The target is the chaperone modulator CbpM from Oxalobacteraceae.

Target sequence: MEIEDAIESGQSGICTIEEIAKASGLSLAEVQALVDFGLLVPLDELIEPARFHKDYVRTAVVARRLRDDFELDARGVAVALMLMQRIDALEEELRTRR

Starting nanobody, numbered sequentially along its chain: EVQLVESGGGLVQPGGSLRLSCAASGGTSLGSYMGWFRQAPGKEREFVAAIFPAVGLTAYADSVKGRFTISADNSKNTAYLQMNSLKPEDTAVYYCAKVSLPRGEDWGQGTLVTVSS

None of these binders has been made or tested, so every structure and binding effect here is a prediction.

## Mutant 1: positions 29 and 99

Changing the binder's serine 29 to arginine and valine 99 to lysine is predicted to weaken binding greatly. In the starting design, Ser29 in CDR1 hydrogen-bonds to target Glu91, and Val99 in CDR3 rests against target Val62. The mutant has no reliable pose. Long, charged side chains may fit these sites poorly, but neither substitution can be singled out. The starting nanobody remains the working design.

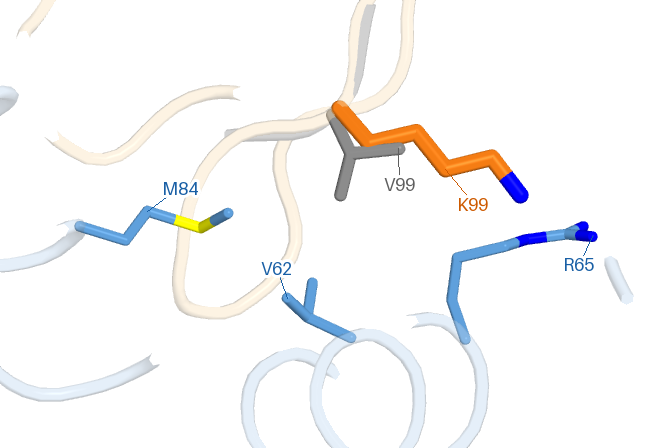
Valine 99 to lysine, overlaid on the earlier pose, with the old side chain gray, the new one orange and target Val62, Arg65 and Met84 blue. These views use one predicted model apiece and draw its polar contacts as dashes; only those that persist from model to model count as bonds in the text.

## Mutant 2: positions 31 and 57

With glycine 31 changed to alanine and leucine 57 to tryptophan, the nanobody is predicted to bind more tightly. Ala31 sets a methyl group against target Ile87, which glycine only grazes. In CDR2, Trp57 keeps leucine's contacts with target Phe70 and Leu72 and extends to Ala80, which binder Val55 gives up. Both may bury more nonpolar surface, and both enter the working design.

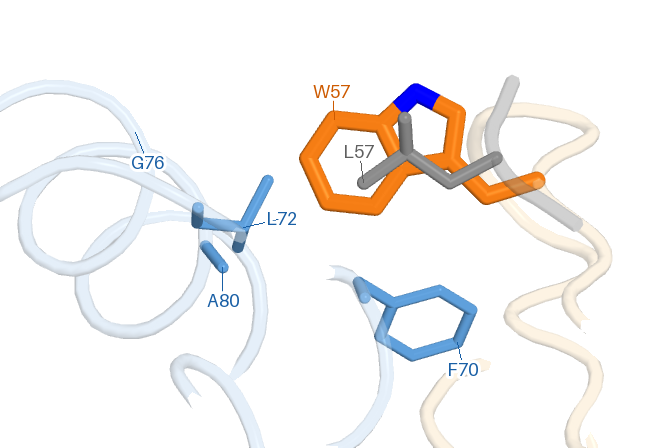
Leucine 57 to tryptophan, with target Phe70, Leu72, Gly76 and Ala80.

## Mutant 3: position 99

Valine 99 to threonine, on its own, is predicted to weaken binding sharply. The two side chains have nearly the same shape, and both touch target Val62 and Met84. The likely cost is chemical: threonine replaces a methyl with a hydroxyl, which must shed water to sit among nonpolar neighbours. Val99 stays.

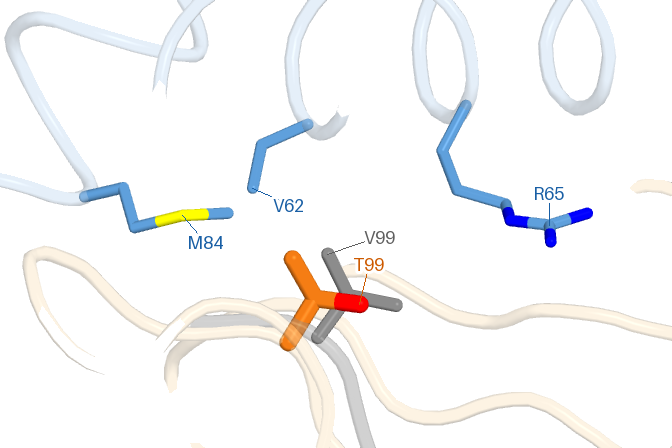
Valine 99 to threonine, with target Val62, Arg65 and Met84.

## Mutant 4: positions 29 and 99

Serine 29 to isoleucine and valine 99 to arginine give a mutant predicted to bind more weakly. Isoleucine loses serine's hydrogen bond to target Glu91. Arg99 forms a salt bridge with target Asp69, but leaves Met84 and brings its positive charge close to target Arg65. Repulsion and lost contacts may outweigh the new ion pair, and neither substitution is kept.

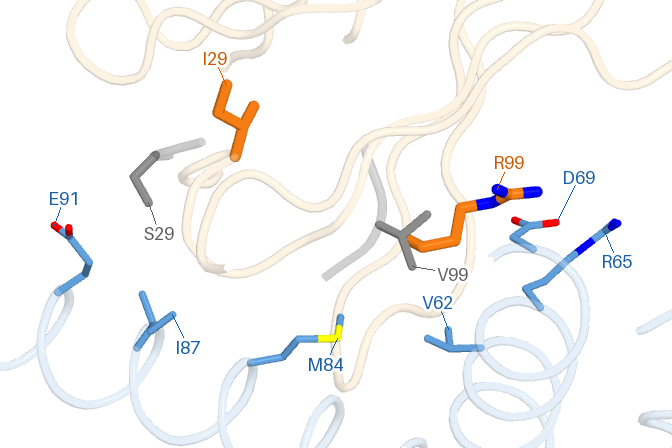
Valine 99 to arginine and serine 29 to isoleucine, with target Val62, Arg65, Asp69, Met84, Ile87 and Glu91.

## Mutant 5: positions 55 and 105

Together, valine 55 to isoleucine and glutamate 105 to tryptophan are predicted to weaken binding severely. Ile55 makes fuller contact with target Leu83, while Trp105 touches target Ile3 in place of glutamate's salt bridge to Arg65. Losing that charge pairing is a plausible cause, though it is not isolated here. Both substitutions are dropped.

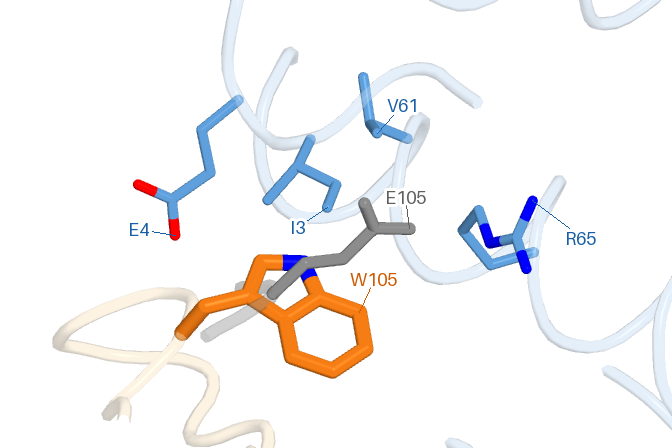
Glutamate 105 to tryptophan, with target Ile3, Glu4, Val61 and Arg65.

## Mutant 6: position 102

Proline 102 to tryptophan leaves predicted binding about the same. Trp102 lies against target Asp88, as proline does, and adds backbone hydrogen bonds to Arg58 and Asp88. Elsewhere, contacts come and go, with binder Ala31 leaving target Ile87, so gains and losses may cancel. The working design keeps Pro102.

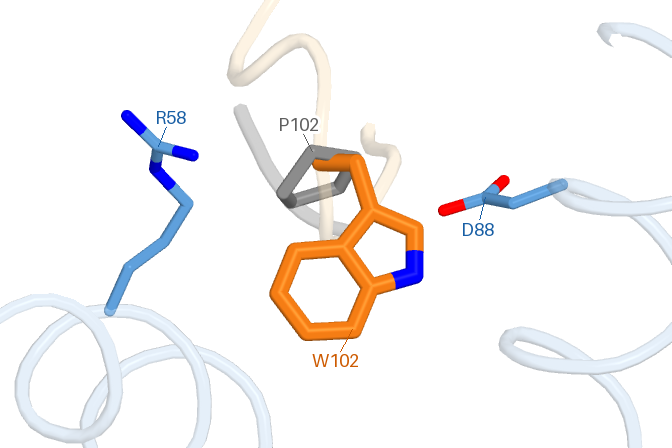
Proline 102 to tryptophan, with target Arg58 and Asp88.

## Mutant 7: positions 54 and 101

The mutant carrying alanine 54 to glutamate and leucine 101 to glycine is predicted to bind far more weakly. Ala54 only brushes target Ile87, whereas Leu101 nestles among target Thr59, Val62, Leu81 and Met84. Glycine removes that side chain and loosens the loop, making it the likelier cause, although there is no dependable pose to inspect. Neither substitution is retained.

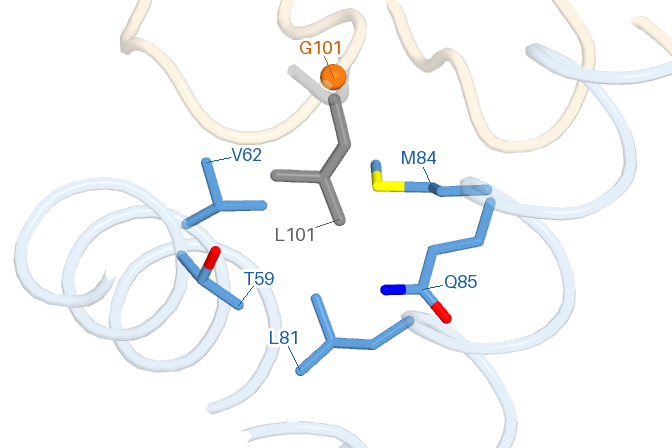
Leucine 101 to glycine, overlaid on the earlier pose, with target Thr59, Val62, Leu81, Met84 and Gln85.

## Mutant 8: positions 57 and 104

Returning tryptophan 57 to leucine while changing glycine 104 to asparagine is predicted to weaken binding. Leu57 still meets target Phe70 and Leu72 but falls short of Ala80. Position 104 skims target Arg58 and Val62 with either residue. Taken with mutant 2, this suggests that the large ring is useful, though both comparisons include a second substitution. Trp57 and Gly104 stay.

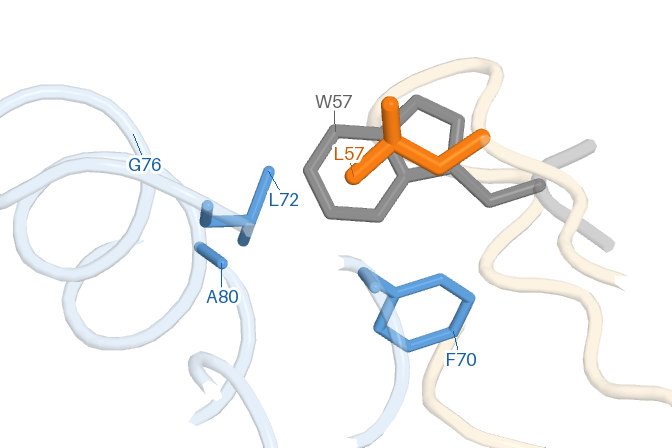
Tryptophan 57 to leucine, with target Phe70, Leu72, Gly76 and Ala80.

## Mutant 9: positions 58 and 101

Threonine 58 to isoleucine, paired with leucine 101 to glutamine, is predicted to weaken binding greatly. Thr58 hardly reaches target Phe70, so suspicion falls on position 101, where a polar amide would enter leucine's largely nonpolar site. The mutant cannot be placed with confidence, which leaves that explanation tentative. The working design is unchanged.

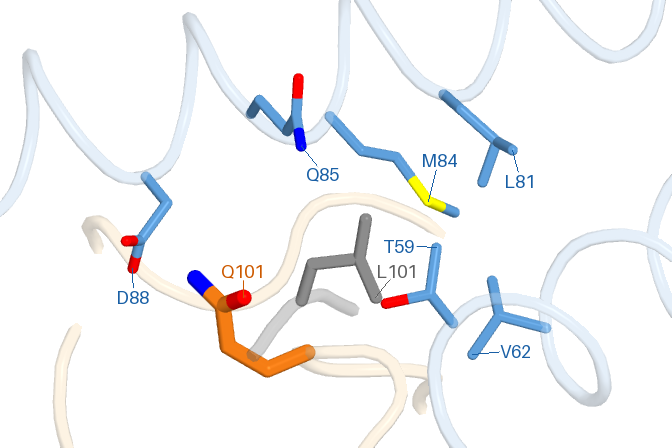
Leucine 101 to glutamine, overlaid on the earlier pose, with target Thr59, Val62, Leu81, Met84, Gln85 and Asp88.

## Mutant 10: positions 32 and 33

After changing serine 32 to isoleucine and tyrosine 33 to histidine, the nanobody is predicted to bind much more weakly. Ser32 touches target Met84, while Tyr33 lies against target Arg65, Asp69 and Phe70 and hydrogen-bonds to Asp69. Histidine may be too short for that role, or isoleucine too bulky for its own site. No reliable pose distinguishes these possibilities, and the pair is discarded.

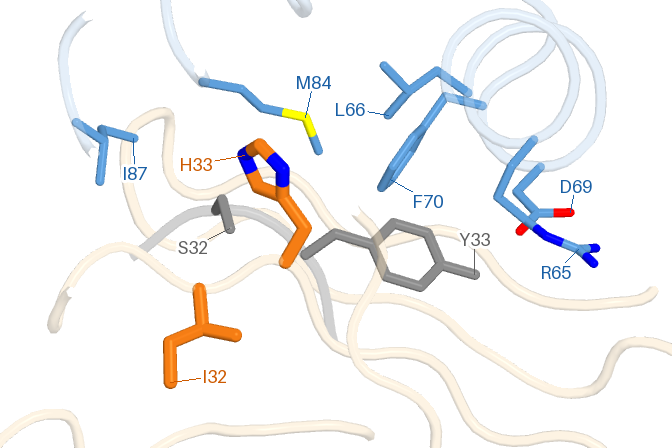
Tyrosine 33 to histidine and serine 32 to isoleucine, overlaid on the earlier pose, with target Arg65, Leu66, Asp69, Phe70, Met84 and Ile87.

## Mutant 11: positions 50 and 54

Alanine 50 to tyrosine and alanine 54 to asparagine are together predicted to weaken binding severely. Ala50 fits against target Phe70, but Tyr50 only grazes Asp69, and Asn54 finds no lasting partner. The binder shifts, and its Tyr33 and Phe37 lose their packing against target Arg65. There may simply be no room for a ring at position 50. Both alanines remain.

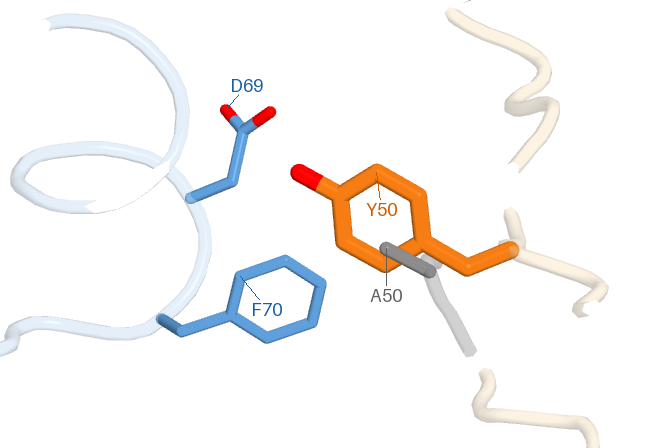
Alanine 50 to tyrosine, with target Asp69 and Phe70.

## Mutant 12: position 52

Predicted binding is essentially unchanged by phenylalanine 52 to methionine. The ring contacts target Leu66, Phe70, Ala80 and Met84, whereas methionine only brushes the first two. New contacts elsewhere may compensate, including a backbone hydrogen bond from binder Leu30 to target Glu91. Phe52 stays in the working design.

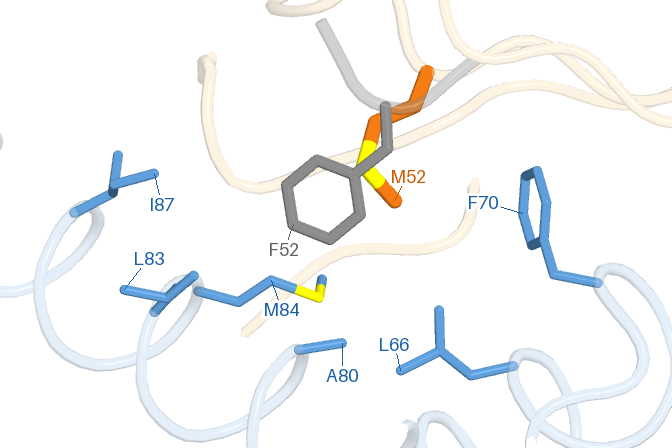
Phenylalanine 52 to methionine, with target Leu66, Phe70, Ala80, Leu83, Met84 and Ile87.

## Mutant 13: positions 33 and 51

Combining tyrosine 33 to arginine with isoleucine 51 to tyrosine gives a nanobody predicted to bind far more weakly. Arginine could in principle pair with target Asp69, but it lacks the ring that tyrosine lays against Phe70. Ile51 scarcely touches the target, so a bulkier residue there might instead disturb the binder's fold. No trustworthy pose emerges, and neither substitution is kept.

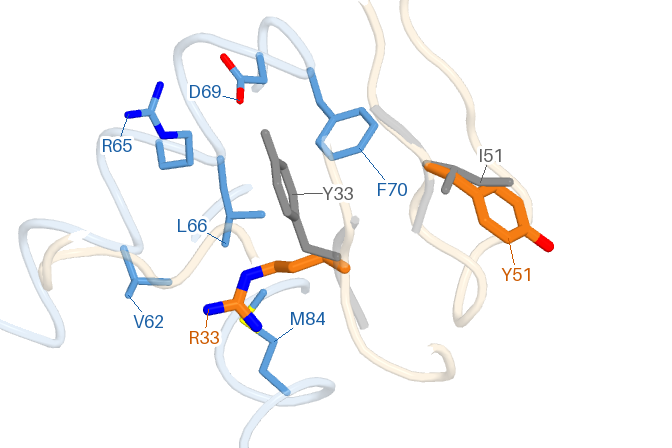
Tyrosine 33 to arginine and isoleucine 51 to tyrosine, overlaid on the earlier pose, with target Val62, Arg65, Leu66, Asp69, Phe70 and Met84.

## Mutant 14: positions 33 and 59

Tyrosine 33 to methionine, along with alanine 59 to proline, is predicted to weaken binding greatly. Met33 touches target Phe70, Leu72 and Met84 but loses the hydrogen bond to Asp69. Pro59 gives up alanine's contact with target Phe70. All three replacements of Tyr33 fare badly, suggesting that its ring and hydroxyl matter, although each comes with another substitution. Tyr33 and Ala59 stay.

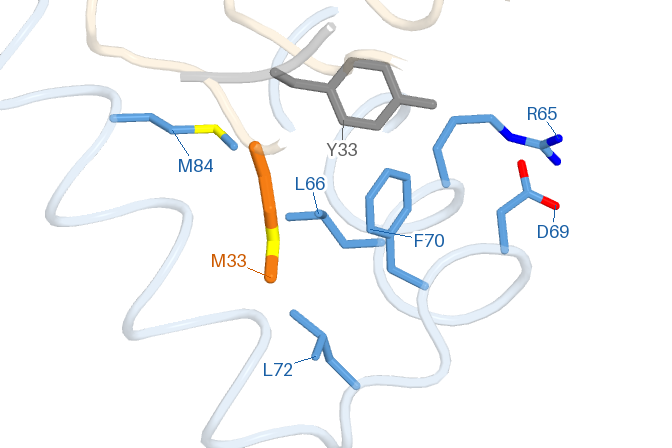
Tyrosine 33 to methionine, with target Arg65, Leu66, Asp69, Phe70, Leu72 and Met84.

## Mutant 15: positions 31 and 59

Alanine 31 to glycine and alanine 59 to valine make little difference to predicted binding. Val59 preserves the contact with target Phe70, while Gly31 only skims target Met84 and Ile87. The methyl at position 31 therefore seems dispensable, unless valine or gains elsewhere mask its loss. The working design keeps both alanines.

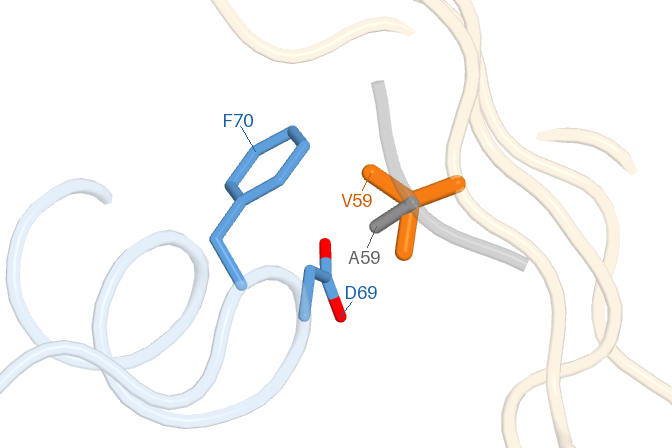
Alanine 59 to valine, with target Asp69 and Phe70.

## Mutant 16: position 101

The single substitution leucine 101 to alanine is predicted to weaken binding. Leucine's close fit against target Thr59, Val62, Leu81 and Met84 gives way to glancing contacts, with Val62 out of reach. This isolates the value of the leucine side chain and supports the idea that the site needs nonpolar bulk. Leu101 is retained.

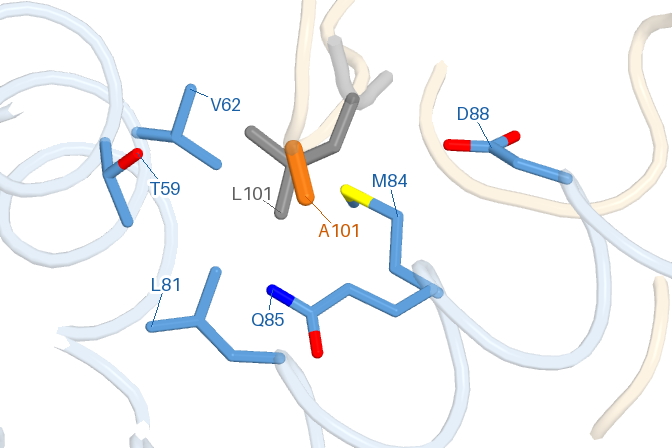
Leucine 101 to alanine, with target Thr59, Val62, Leu81, Met84, Gln85 and Asp88.

## Mutant 17: positions 30 and 102

Leucine 30 to serine and proline 102 to leucine are together predicted to strengthen binding. Leu30 has no steady partner, whereas Ser30 hydrogen-bonds to target Glu91 through both backbone and side chain. Binder Ser29 switches from target Glu91 to Asp88. Leu102 only grazes target Arg58 and Asp88, so the new polar network is the likelier benefit, though it is not isolated. Both substitutions join the working design.

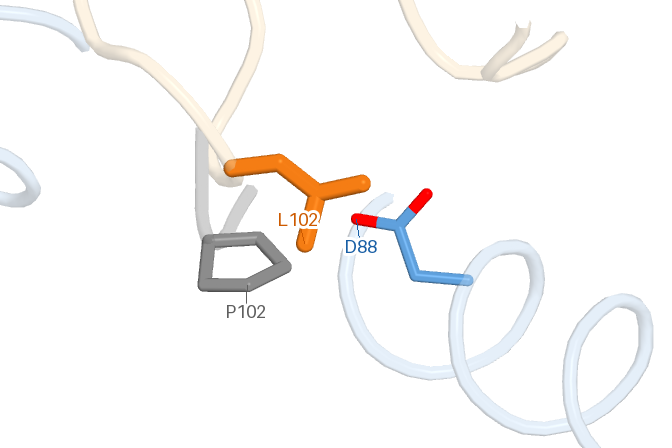
Proline 102 to leucine, with target Asp88.

## Mutant 18: position 29

With serine 29 changed to asparagine, the nanobody is predicted to bind about as tightly as before. Either side chain hydrogen-bonds to target Asp88, so the amide appears to do the same job as the hydroxyl. Ser29 stays.

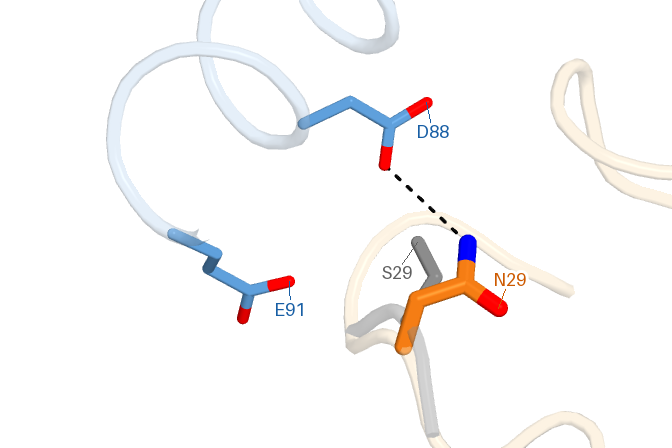
Serine 29 to asparagine, with target Asp88 and Glu91.

## Mutant 19: position 52

Phenylalanine 52 to tryptophan is predicted to strengthen binding. In the current working design, Phe52 packs only against target Met84, and the larger indole adds Ala80. Binder Trp57 also regains target Ala80, and binder Tyr33 reaches target Met84, suggesting a snugger fit for the whole aromatic cluster. Trp52 is carried forward.

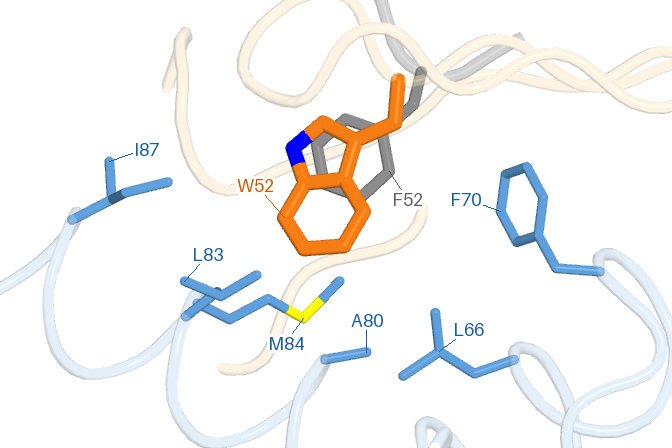
Phenylalanine 52 to tryptophan, with target Leu66, Phe70, Ala80, Leu83, Met84 and Ile87.

## What the predictions favor

Mutant 19 is the best design overall. It has a confidently modelled interface and is predicted to bind far more tightly than the starting nanobody. It carries leucine 30 to serine, glycine 31 to alanine, phenylalanine 52 to tryptophan, leucine 57 to tryptophan and proline 102 to leucine.

Final sequence: EVQLVESGGGLVQPGGSLRLSCAASGGTSSASYMGWFRQAPGKEREFVAAIWPAVGWTAYADSVKGRFTISADNSKNTAYLQMNSLKPEDTAVYYCAKVSLLRGEDWGQGTLVTVSS

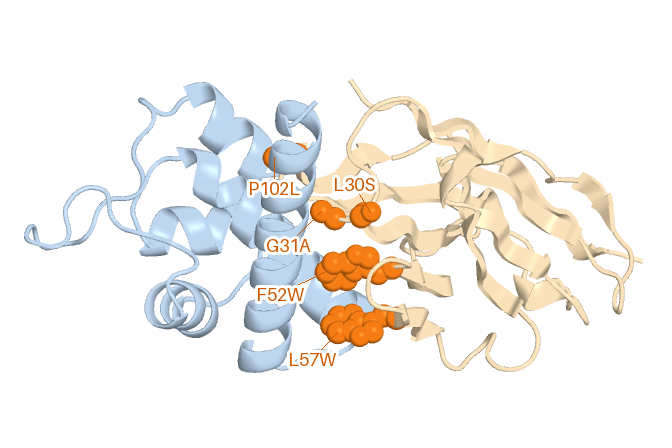
The whole final complex, with the target pale blue, the binder pale orange and the side chains that differ from the start as orange spheres.

Against CbpM, the predictions favor a nonpolar core. Tryptophans at binder positions 52 and 57 together cover target Phe70, Leu72, Ala80 and Met84. Binder Val99 and Leu101 supply aliphatic packing around target Val62, and a small residue at position 50 fits against target Phe70.

Around that core, they favor matched polar partners: binder Tyr33 for target Asp69, binder Glu105 for target Arg64 and Arg65, and small hydrogen-bonding residues at positions 29 and 30 for target Asp88 and Glu91.

The clearest things to avoid are a polar side chain at position 99 and a shortened one at 101. Paired substitutions also argue, less directly, against replacing Tyr33, crowding position 50, making position 101 polar or removing the negative charge at 105.